# Editing a nanobody against an alkyl sulfatase C-terminal domain, one trial at a time

The target is an alkyl sulfatase C-terminal domain-containing protein from Planctomycetota. The binder is a nanobody: one small antibody domain whose three loops, CDR1 to CDR3, do most of the touching. Structures and outcomes alike are computed here, never measured, so whether any of these designs really binds is unknown.

Target sequence: MASPAPADFTAILARMIALIDTKLSPVQREKLATAMPSIQWEFPDVDTKLCLAASNDALRVAEPVDHPPFVVRMARSTLEDAAFGRRSLGAAFLAGRIHVRGMNPLRLREFIMLVDPLLESYREAYLESASPPSAPVS

Starting binder sequence: QVQLVEYGGGSVQAGGYLRLSCVASGSLSDFLAMGWYRQAPGKERELVASILGPVGPDYADSVKGRFTISRDNAKNTVYLQMNSLKPEDTAVYYCAAVEFTGTSSSYWGQGTQVTVSS

In silico complex, binder last:
Amino acid sequence: MASPAPADFTAILARMIALIDTKLSPVQREKLATAMPSIQWEFPDVDTKLCLAASNDALRVAEPVDHPPFVVRMARSTLEDAAFGRRSLGAAFLAGRIHVRGMNPLRLREFIMLVDPLLESYREAYLESASPPSAPVS
Amino acid sequence: QVQLVEYGGGSVQAGGYLRLSCVASGSLSDFLAMGWYRQAPGKERELVASILGPVGPDYADSVKGRFTISRDNAKNTVYLQMNSLKPEDTAVYYCAAVEFTGTSSSYWGQGTQVTVSS
């Protein structure tokens, strides 16, 4: 199917962050916030940037900045391929499709714990946008 | 500058096994991702197995259950244990890695030949 407009992709990413927050335990959230209080996601192919701000009590969308301390950059299709099982993140890293700045071994542990919740949440957010639900209660 | 060198290739009959080694000139703790690719004559290079940090490995469907990737940080070595080998596994096998820092450039070994005869 045709990809949504850039504004629609930003909405999918924002929804993804909200869904990730529902999948983390308080301990997982605290560890993420300590290691990576800010994760900037960049998608140059669709001119989209979005920041995930992590604190002990929530994950939130924040404004992207010019020189983020931790950035993950990839094509939109790279994220979608991972989320839908067409290519693993390990494969994407080895193929040079994901660029990371500010990673170190300590951050990697918490980043890896985030991967499954992230991919699951992206898949859910994407499917919601492609087949909007009927006006649900609550 | 990181160098990767593969060892352990050779010829074996179908149903046999081989263990490939990839020795890094630097510390394995410097790598974000490591993996094995293979390329058969006339075919595109394909990913066989990969490790992303400490999380469990990932495998191509064609080798799942038969191949195991592992690493030994003390020896700066990544292994590929290949069991139940088939003629279709015949290829040059390459080790690859991506460091944590700087660019996302992959480092590659020169390859080692694996030949599986029926």

Numbering simply runs along each chain as shown. In the modelled complex, the nanobody sits on a mostly greasy patch of target helices. From CDR1, binder L32 meets target F93 and L108, and A33 meets L94. From CDR2, L52 reaches L89, F93 and I112, while D58 hydrogen-bonds to S88. From CDR3, V98 touches L94, F100 lies against M103, N104, P105 and L108, and S104 hydrogen-bonds to H99. Framework residues Y37 and L47 add contacts to L94 and A91.

Each trial edits the working design, the best design so far. A mutant predicted to bind better replaces it; otherwise it stays.

## 1. A33Y + D58T

Thinking about A33Y + D58T for the binder, one edit in CDR1 and one in CDR2. Worth it?

Result: Probably not; binding is predicted to fall a long way, and the working design stays. A33 rests on target L94, and D58 holds S88 with a hydrogen bond. With both edited, the model no longer places the binder with confidence, so no new contacts can be read. Tyrosine is much bulkier than alanine, and may simply be too large for that spot.

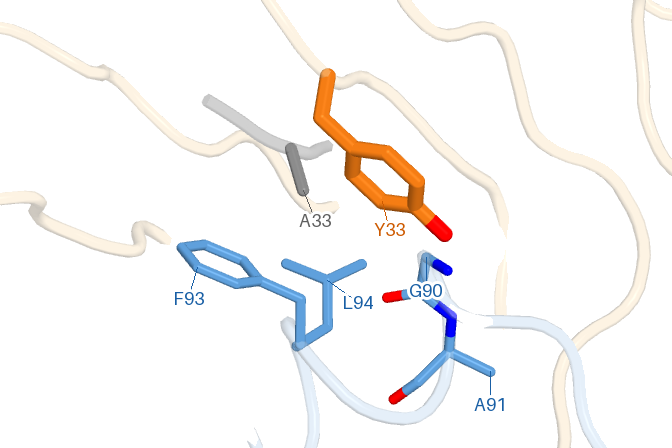
A33Y beside target residues G90, A91, F93 and L94, with the old side chain gray, the new one orange and the target blue. In every panel, a dashed line is a polar contact in that particular model; the discussion ignores those that don't recur across predictions.

## 2. L52Y + D58L + V98I + S104P

Is L52Y + D58L + V98I + S104P, two edits in CDR2 and two in CDR3, something I'd regret ordering, binding-wise?

Result: Probably; binding is predicted to get much worse, so the working design is kept. L52 covers target L89, F93 and I112, D58 bonds to S88, V98 touches L94, and S104 bonds to H99. The mutant gets no trustworthy placement, which leaves its contacts unknown. One likely problem is that leucine's side chain cannot hydrogen-bond to S88 as D58 does. Four edits at once hide each one's share.

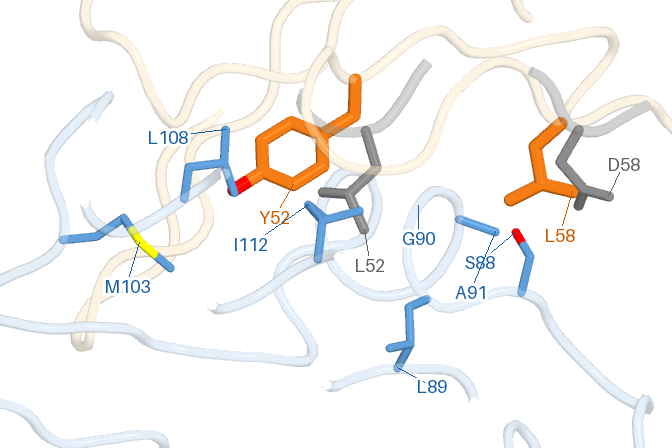
L52Y and D58L, laid onto the earlier design's pose, near target S88, L89, G90, A91, M103, L108 and I112.

## 3. G53F + F100M + S104P

Estimate whether G53F + F100M + S104P, one edit in CDR2 and two in CDR3, improves, impairs, or maintains binding.

Result: Likely maintains; the prediction is about level, and the working design does not change. M100 keeps F100's contacts with target P105 and L108 and adds R109, but gives up M103 and N104. P104 loses the hydrogen bond to H99 and only grazes target V100. F53 makes light contact with R109 and I112, while neighboring P54 lets go of L108. Methionine is still a greasy side chain, which may help offset the losses.

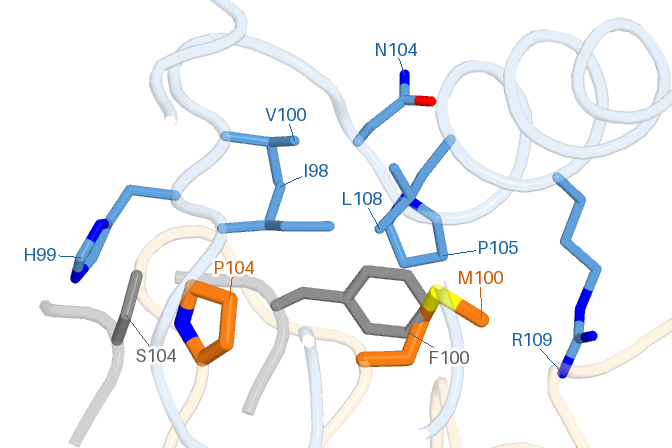
F100M and S104P near target I98, H99, V100, N104, P105, L108 and R109.

## 4. L32R + F100R + S104Y

Would it be possible to tell how binding shifts, if at all, with the L32R + F100R + S104Y variant, edited in CDR1 and CDR3?

Result: It shifts sharply downward in the prediction, and the working design carries on. L32 lies on target F93 and L108, F100 covers M103, N104, P105 and L108, and S104 bonds to H99. The model finds no dependable pose for the mutant. Two positively charged arginines now stand where greasy side chains met a largely greasy surface, a plausible reason for the drop.

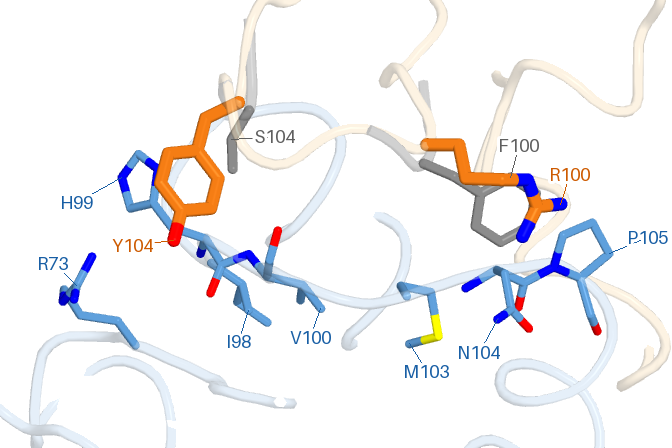
S104Y and F100R, laid onto the earlier design's pose, near target R73, I98, H99, V100, M103, N104 and P105.

## 5. G35I + A97F + S104N

Thinking about G35I + A97F + S104N for the binder: one edit at the end of CDR1, two in CDR3. Worth it?

Result: Probably not; a large fall in binding is predicted, and the working design remains. G35 and A97 are small residues that just brush target L94, while S104 bonds to H99. Again the modelled placement is too uncertain to read contacts from. Isoleucine and phenylalanine are much larger than the residues they replace, so crowding is a fair guess. The trial cannot say which edit matters most.

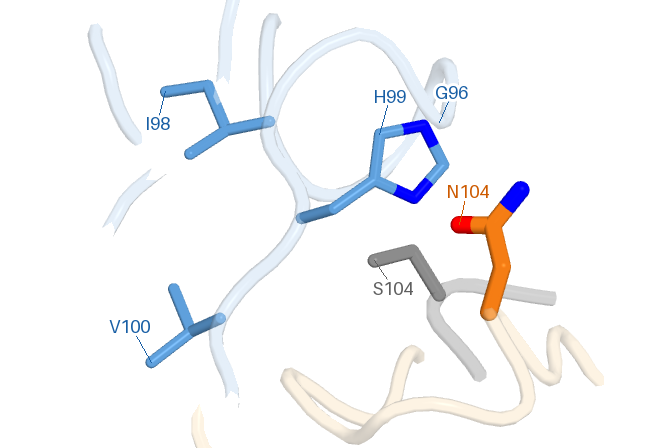
S104N, laid onto the earlier design's pose, near target G96, I98, H99 and V100.

## 6. L32I + F100I + S105I

Is L32I + F100I + S105I, one edit in CDR1 and two in CDR3, something I'd regret ordering, binding-wise?

Result: No, it is predicted to improve binding by a large margin, and all three edits enter the working design. I32 keeps L32's contacts with target F93 and L108. I100 holds M103, N104 and P105 but drops L108. S105 had no lasting contact; I105 now rests on L94. Nearby, A33 shifts from L94 to F93, T103 gains H99, and Y37 and P54 lose L94 and L108. Contacts are traded as much as gained, so they don't clearly explain so large a gain.

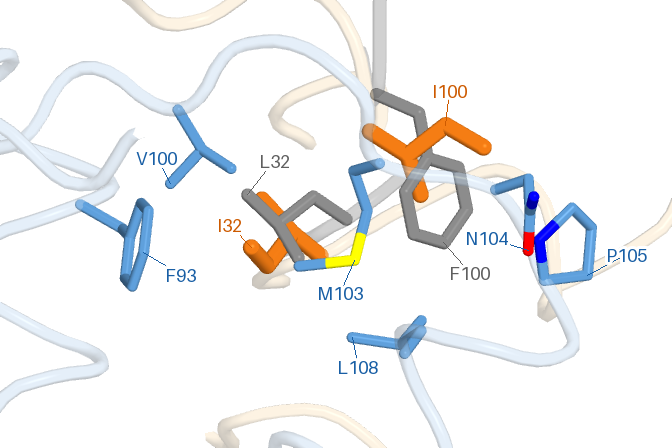
F100I and L32I near target F93, V100, M103, N104, P105 and L108.

## 7. I32Y + L52F + P54Q

Estimate whether I32Y + L52F + P54Q, one edit in CDR1 and two in CDR2, improves, impairs, or maintains binding.

Result: Likely impairs, and strongly; the working design is unchanged. Y32 loses I32's hold on target F93 and L108. L52 had been covering L89, G90, F93, I112 and V115, but F52 keeps only G90 and F93. Q54 stays on I112, as P54 did. I100 picks up F93 while losing N104 and P105. A flat aromatic ring seems a poor stand-in for leucine at 52, though the edits came together.

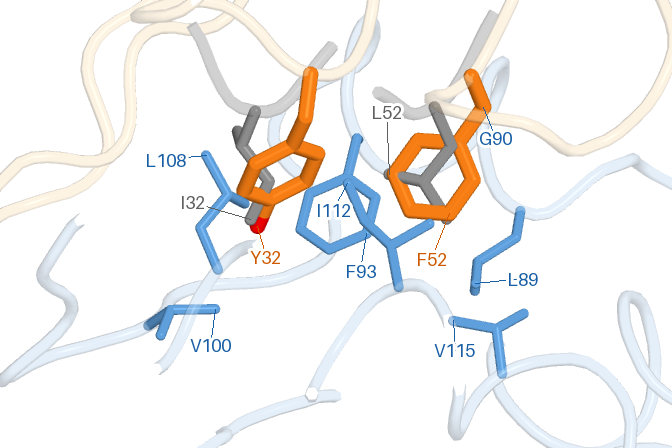
L52F and I32Y near target L89, G90, F93, V100, L108, I112 and V115.

## 8. P54E + S104G

Would it be possible to tell how binding shifts, if at all, with the P54E + S104G variant, edited in CDR2 and CDR3?

Result: It shifts upward, a plain predicted gain, and both edits join the working design. E54 touches target I112 more lightly than P54 did. S104 was only grazing G96 by this point, and G104 lightly brushes F93, L94 and G96. Neither change looks like a stronger grip, so the contacts do not explain the improvement.

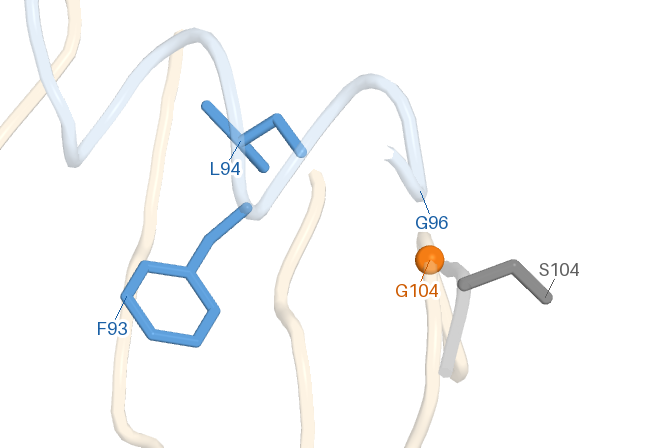
S104G near target F93, L94 and G96.

## 9. A33V + G56I + E99R

Thinking about A33V + G56I + E99R for the binder, with one edit in each CDR. Worth it?

Result: Not for binding; no clear change is predicted, and the working design stays put. V33 settles more firmly than A33 on target G90, F93 and L94, and I56 reaches I112 and V115, where G56 touched nothing. In exchange, L52 loses G90 and V55 loses I112. Residue 99 has no lasting target contact as either glutamate or arginine. The added greasy contact may be cancelled by what its neighbors give up.

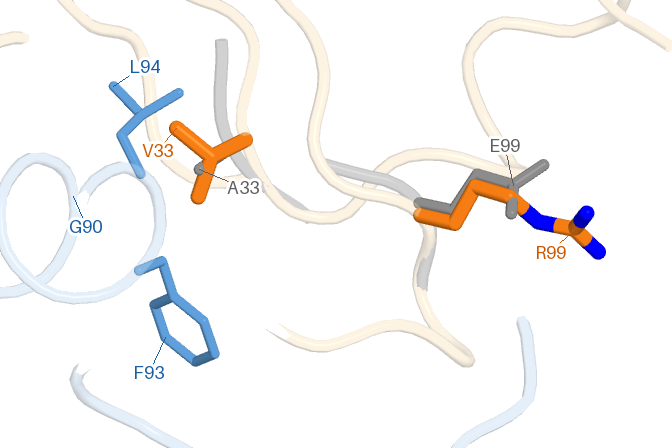
A33V and E99R near target G90, F93 and L94.

## 10. A33V + G53L + I100Y + G102S

Is A33V + G53L + I100Y + G102S, with edits in all three CDRs, something I'd regret ordering, binding-wise?

Result: Probably; binding is predicted to get worse, and the working design holds. V33 again sits well on target G90, F93 and L94, L53 gains I112, and E54 forms a salt bridge with R109. But Y100 gives up I100's contacts with M103 and N104, keeping P105 and adding L108, while L52 loses G90 and V55 loses I112. S102 only grazes I98. Tyrosine's larger, more polar side chain may suit position 100 less well, but this trial does not isolate it.

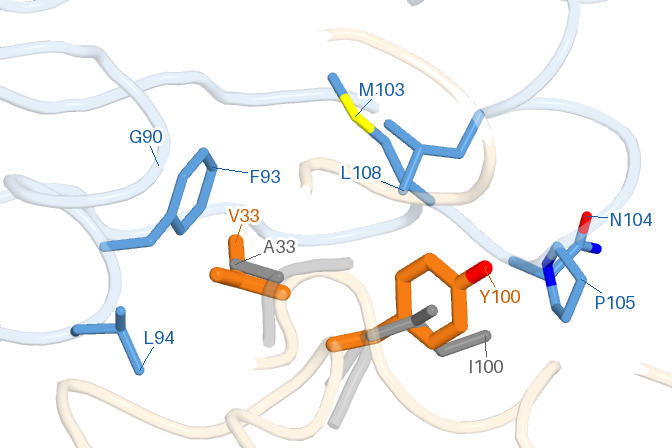
I100Y and A33V near target G90, F93, L94, M103, N104, P105 and L108.

## 11. A33V + V55S + G56I + G102D

Estimate whether A33V + V55S + G56I + G102D, again with edits in all three CDRs, improves, impairs, or maintains binding.

Result: Likely improves, by a plain margin, and the four edits are carried forward. V33 covers target G90, F93 and L94, and I56 adds I112 and V115. S55 touches I112 more weakly than V55 did, L52 loses G90, and residue 102 reaches nothing on the target before or after. Trial 9 had the same gains at 33 and 56 without a predicted benefit, so these contacts alone don't account for the result.

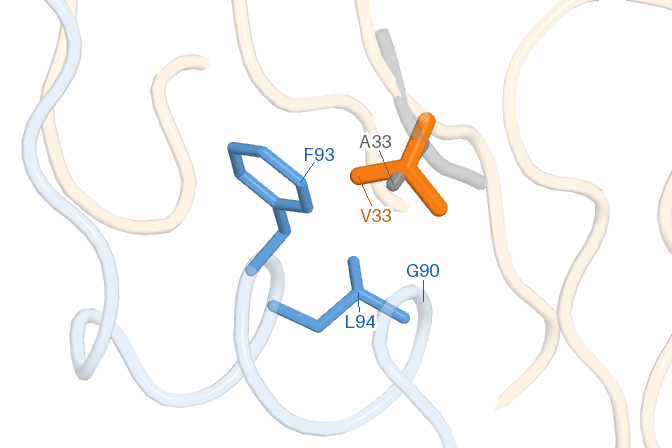
A33V near target G90, F93 and L94.

## 12. L52A + S55V

Would it be possible to tell how binding shifts, if at all, with the L52A + S55V variant, both edits in CDR2?

Result: It shifts far downward in the prediction, so the working design is retained. L52 spans target L89, F93, I112 and V115; A52 merely grazes I112. Residue 55 touches I112 lightly either way, and valine was there in earlier working designs. The likelier culprit is therefore L52A, since alanine is too small to cover the greasy surface leucine fills.

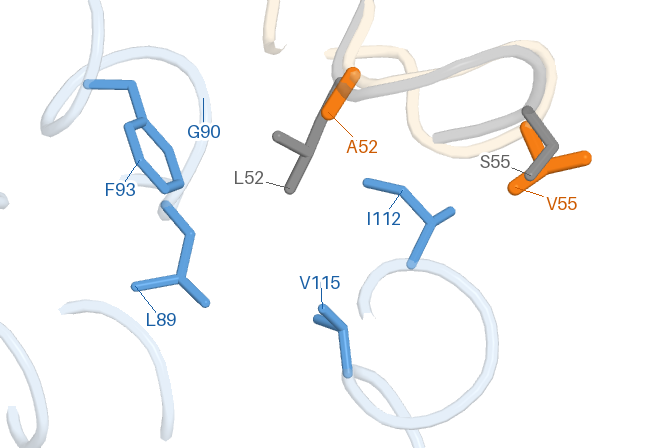
L52A and S55V near target L89, G90, F93, I112 and V115.

## 13. V33A + P57T + I105T

Thinking about V33A + P57T + I105T for the binder, with one edit in each CDR. Worth it?

Result: Not for binding; the prediction is roughly level, and the working design is left alone. A33 keeps target L94 but loses G90 and F93, and T105 loses I105's contact with L94. Residue 57 touches nothing either way. L52 regains G90, while T103 swaps G96 and its hydrogen bond to H99 for F93 and a bond to the backbone of I98. These new contacts may make up for the lost greasy ones.

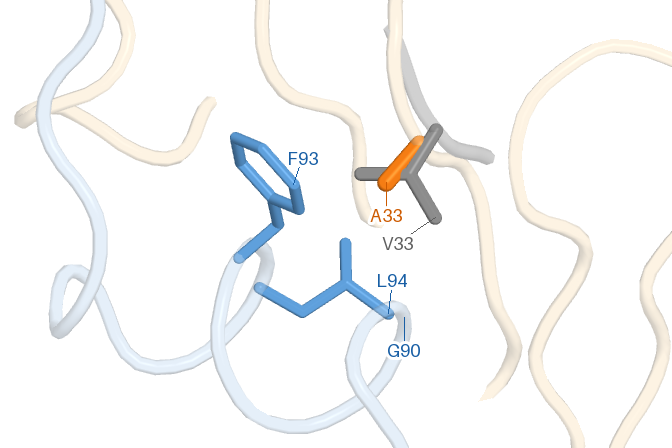
V33A near target G90, F93 and L94.

## 14. L52F + V98L

Is L52F + V98L, one edit in CDR2 and one in CDR3, something I'd regret ordering, binding-wise?

Result: Probably; binding is predicted to get much worse, and the working design stands. F52 still touches target F93, I112 and V115 and adds F111, but loses L89. L98 moves from L94 to F93. The count of neighbors hardly changes, so contacts alone don't explain the size of the drop. As in trial 7, the rigid ring may fit less well than leucine.

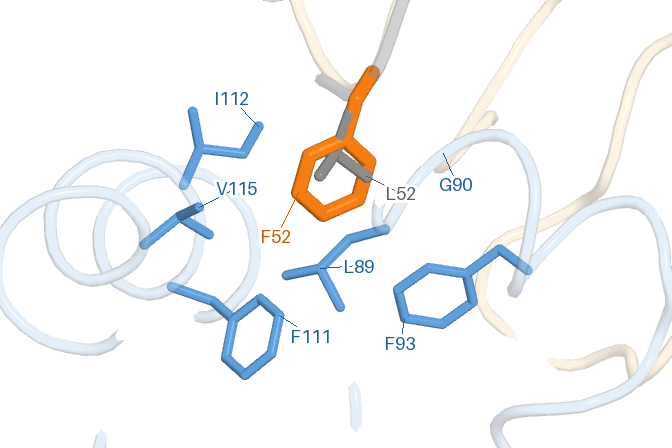
L52F near target L89, G90, F93, F111, I112 and V115.

## 15. V33W + S50G + L52W + I56R

Estimate whether V33W + S50G + L52W + I56R, one edit in CDR1 and three in CDR2, improves, impairs, or maintains binding.

Result: Likely impairs, severely, and the working design is not replaced. W33 keeps only target L94, W52 loses L89 and V115 while gaining G90 and L94, and G50 drops S50's light touches. R56 forms a salt bridge with D116 and bonds to the backbone of I112, and E54 pairs with R109. Yet D58 loses S88 entirely. The new charged contacts apparently do not repay the disruption, perhaps because two tryptophans are too bulky here.

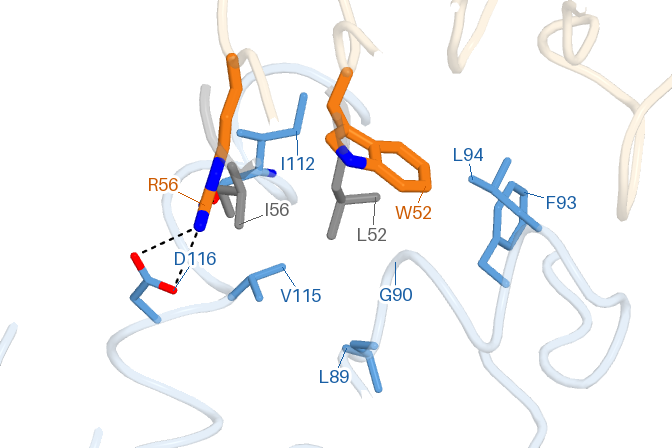
L52W and I56R near target L89, G90, F93, L94, I112, V115 and D116.

## The final design

The working design after trial 11 is the overall best, predicted to bind far better than the start. It carries L32I + A33V + P54E + V55S + G56I + F100I + G102D + S104G + S105I.

Final binder sequence: QVQLVEYGGGSVQAGGYLRLSCVASGSLSDFIVMGWYRQAPGKERELVASILGESIPDYADSVKGRFTISRDNAKNTVYLQMNSLKPEDTAVYYCAAVEITDTGISYWGQGTQVTVSS

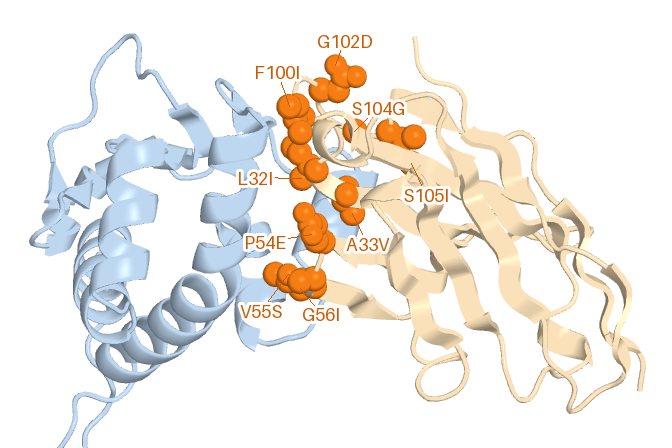
The whole final complex, target pale blue and binder pale orange, with the side chains that differ from the start shown as orange spheres.

## What this target wants from a binder

The predictions favor a greasy, well-fitted center. Position 52 gives the most consistent lesson: leucine covers target L89, F93, I112 and V115, and every mutant that replaced it, with tyrosine, phenylalanine, alanine or tryptophan, is predicted to do much worse. Other edits were always present, but the pattern holds throughout.

Around it, medium-sized greasy residues look suitable. Isoleucine at 32 meets F93 and L108, and at 100 it meets M103, N104 and P105. Arginine at either position, or tyrosine at 32 or 100, appeared only in mutants predicted to lose binding. At 33, alanine and valine both seem workable, while tyrosine and tryptophan came with large predicted losses. Isoleucine at 56 adds contact with I112 and V115, though its own value is unproven, and threonine in place of I105 cost nothing clear.

Keep D58, which bonds to S88: both mutants that replaced it fell far, though never on that edit alone. Position 104 seems not to need its original bond to H99, since glycine sits in the best design, but tyrosine and asparagine there came with large predicted losses. Above all, avoid bulk where the fit is close, and don't expect a new salt bridge at the rim to pay for a damaged center.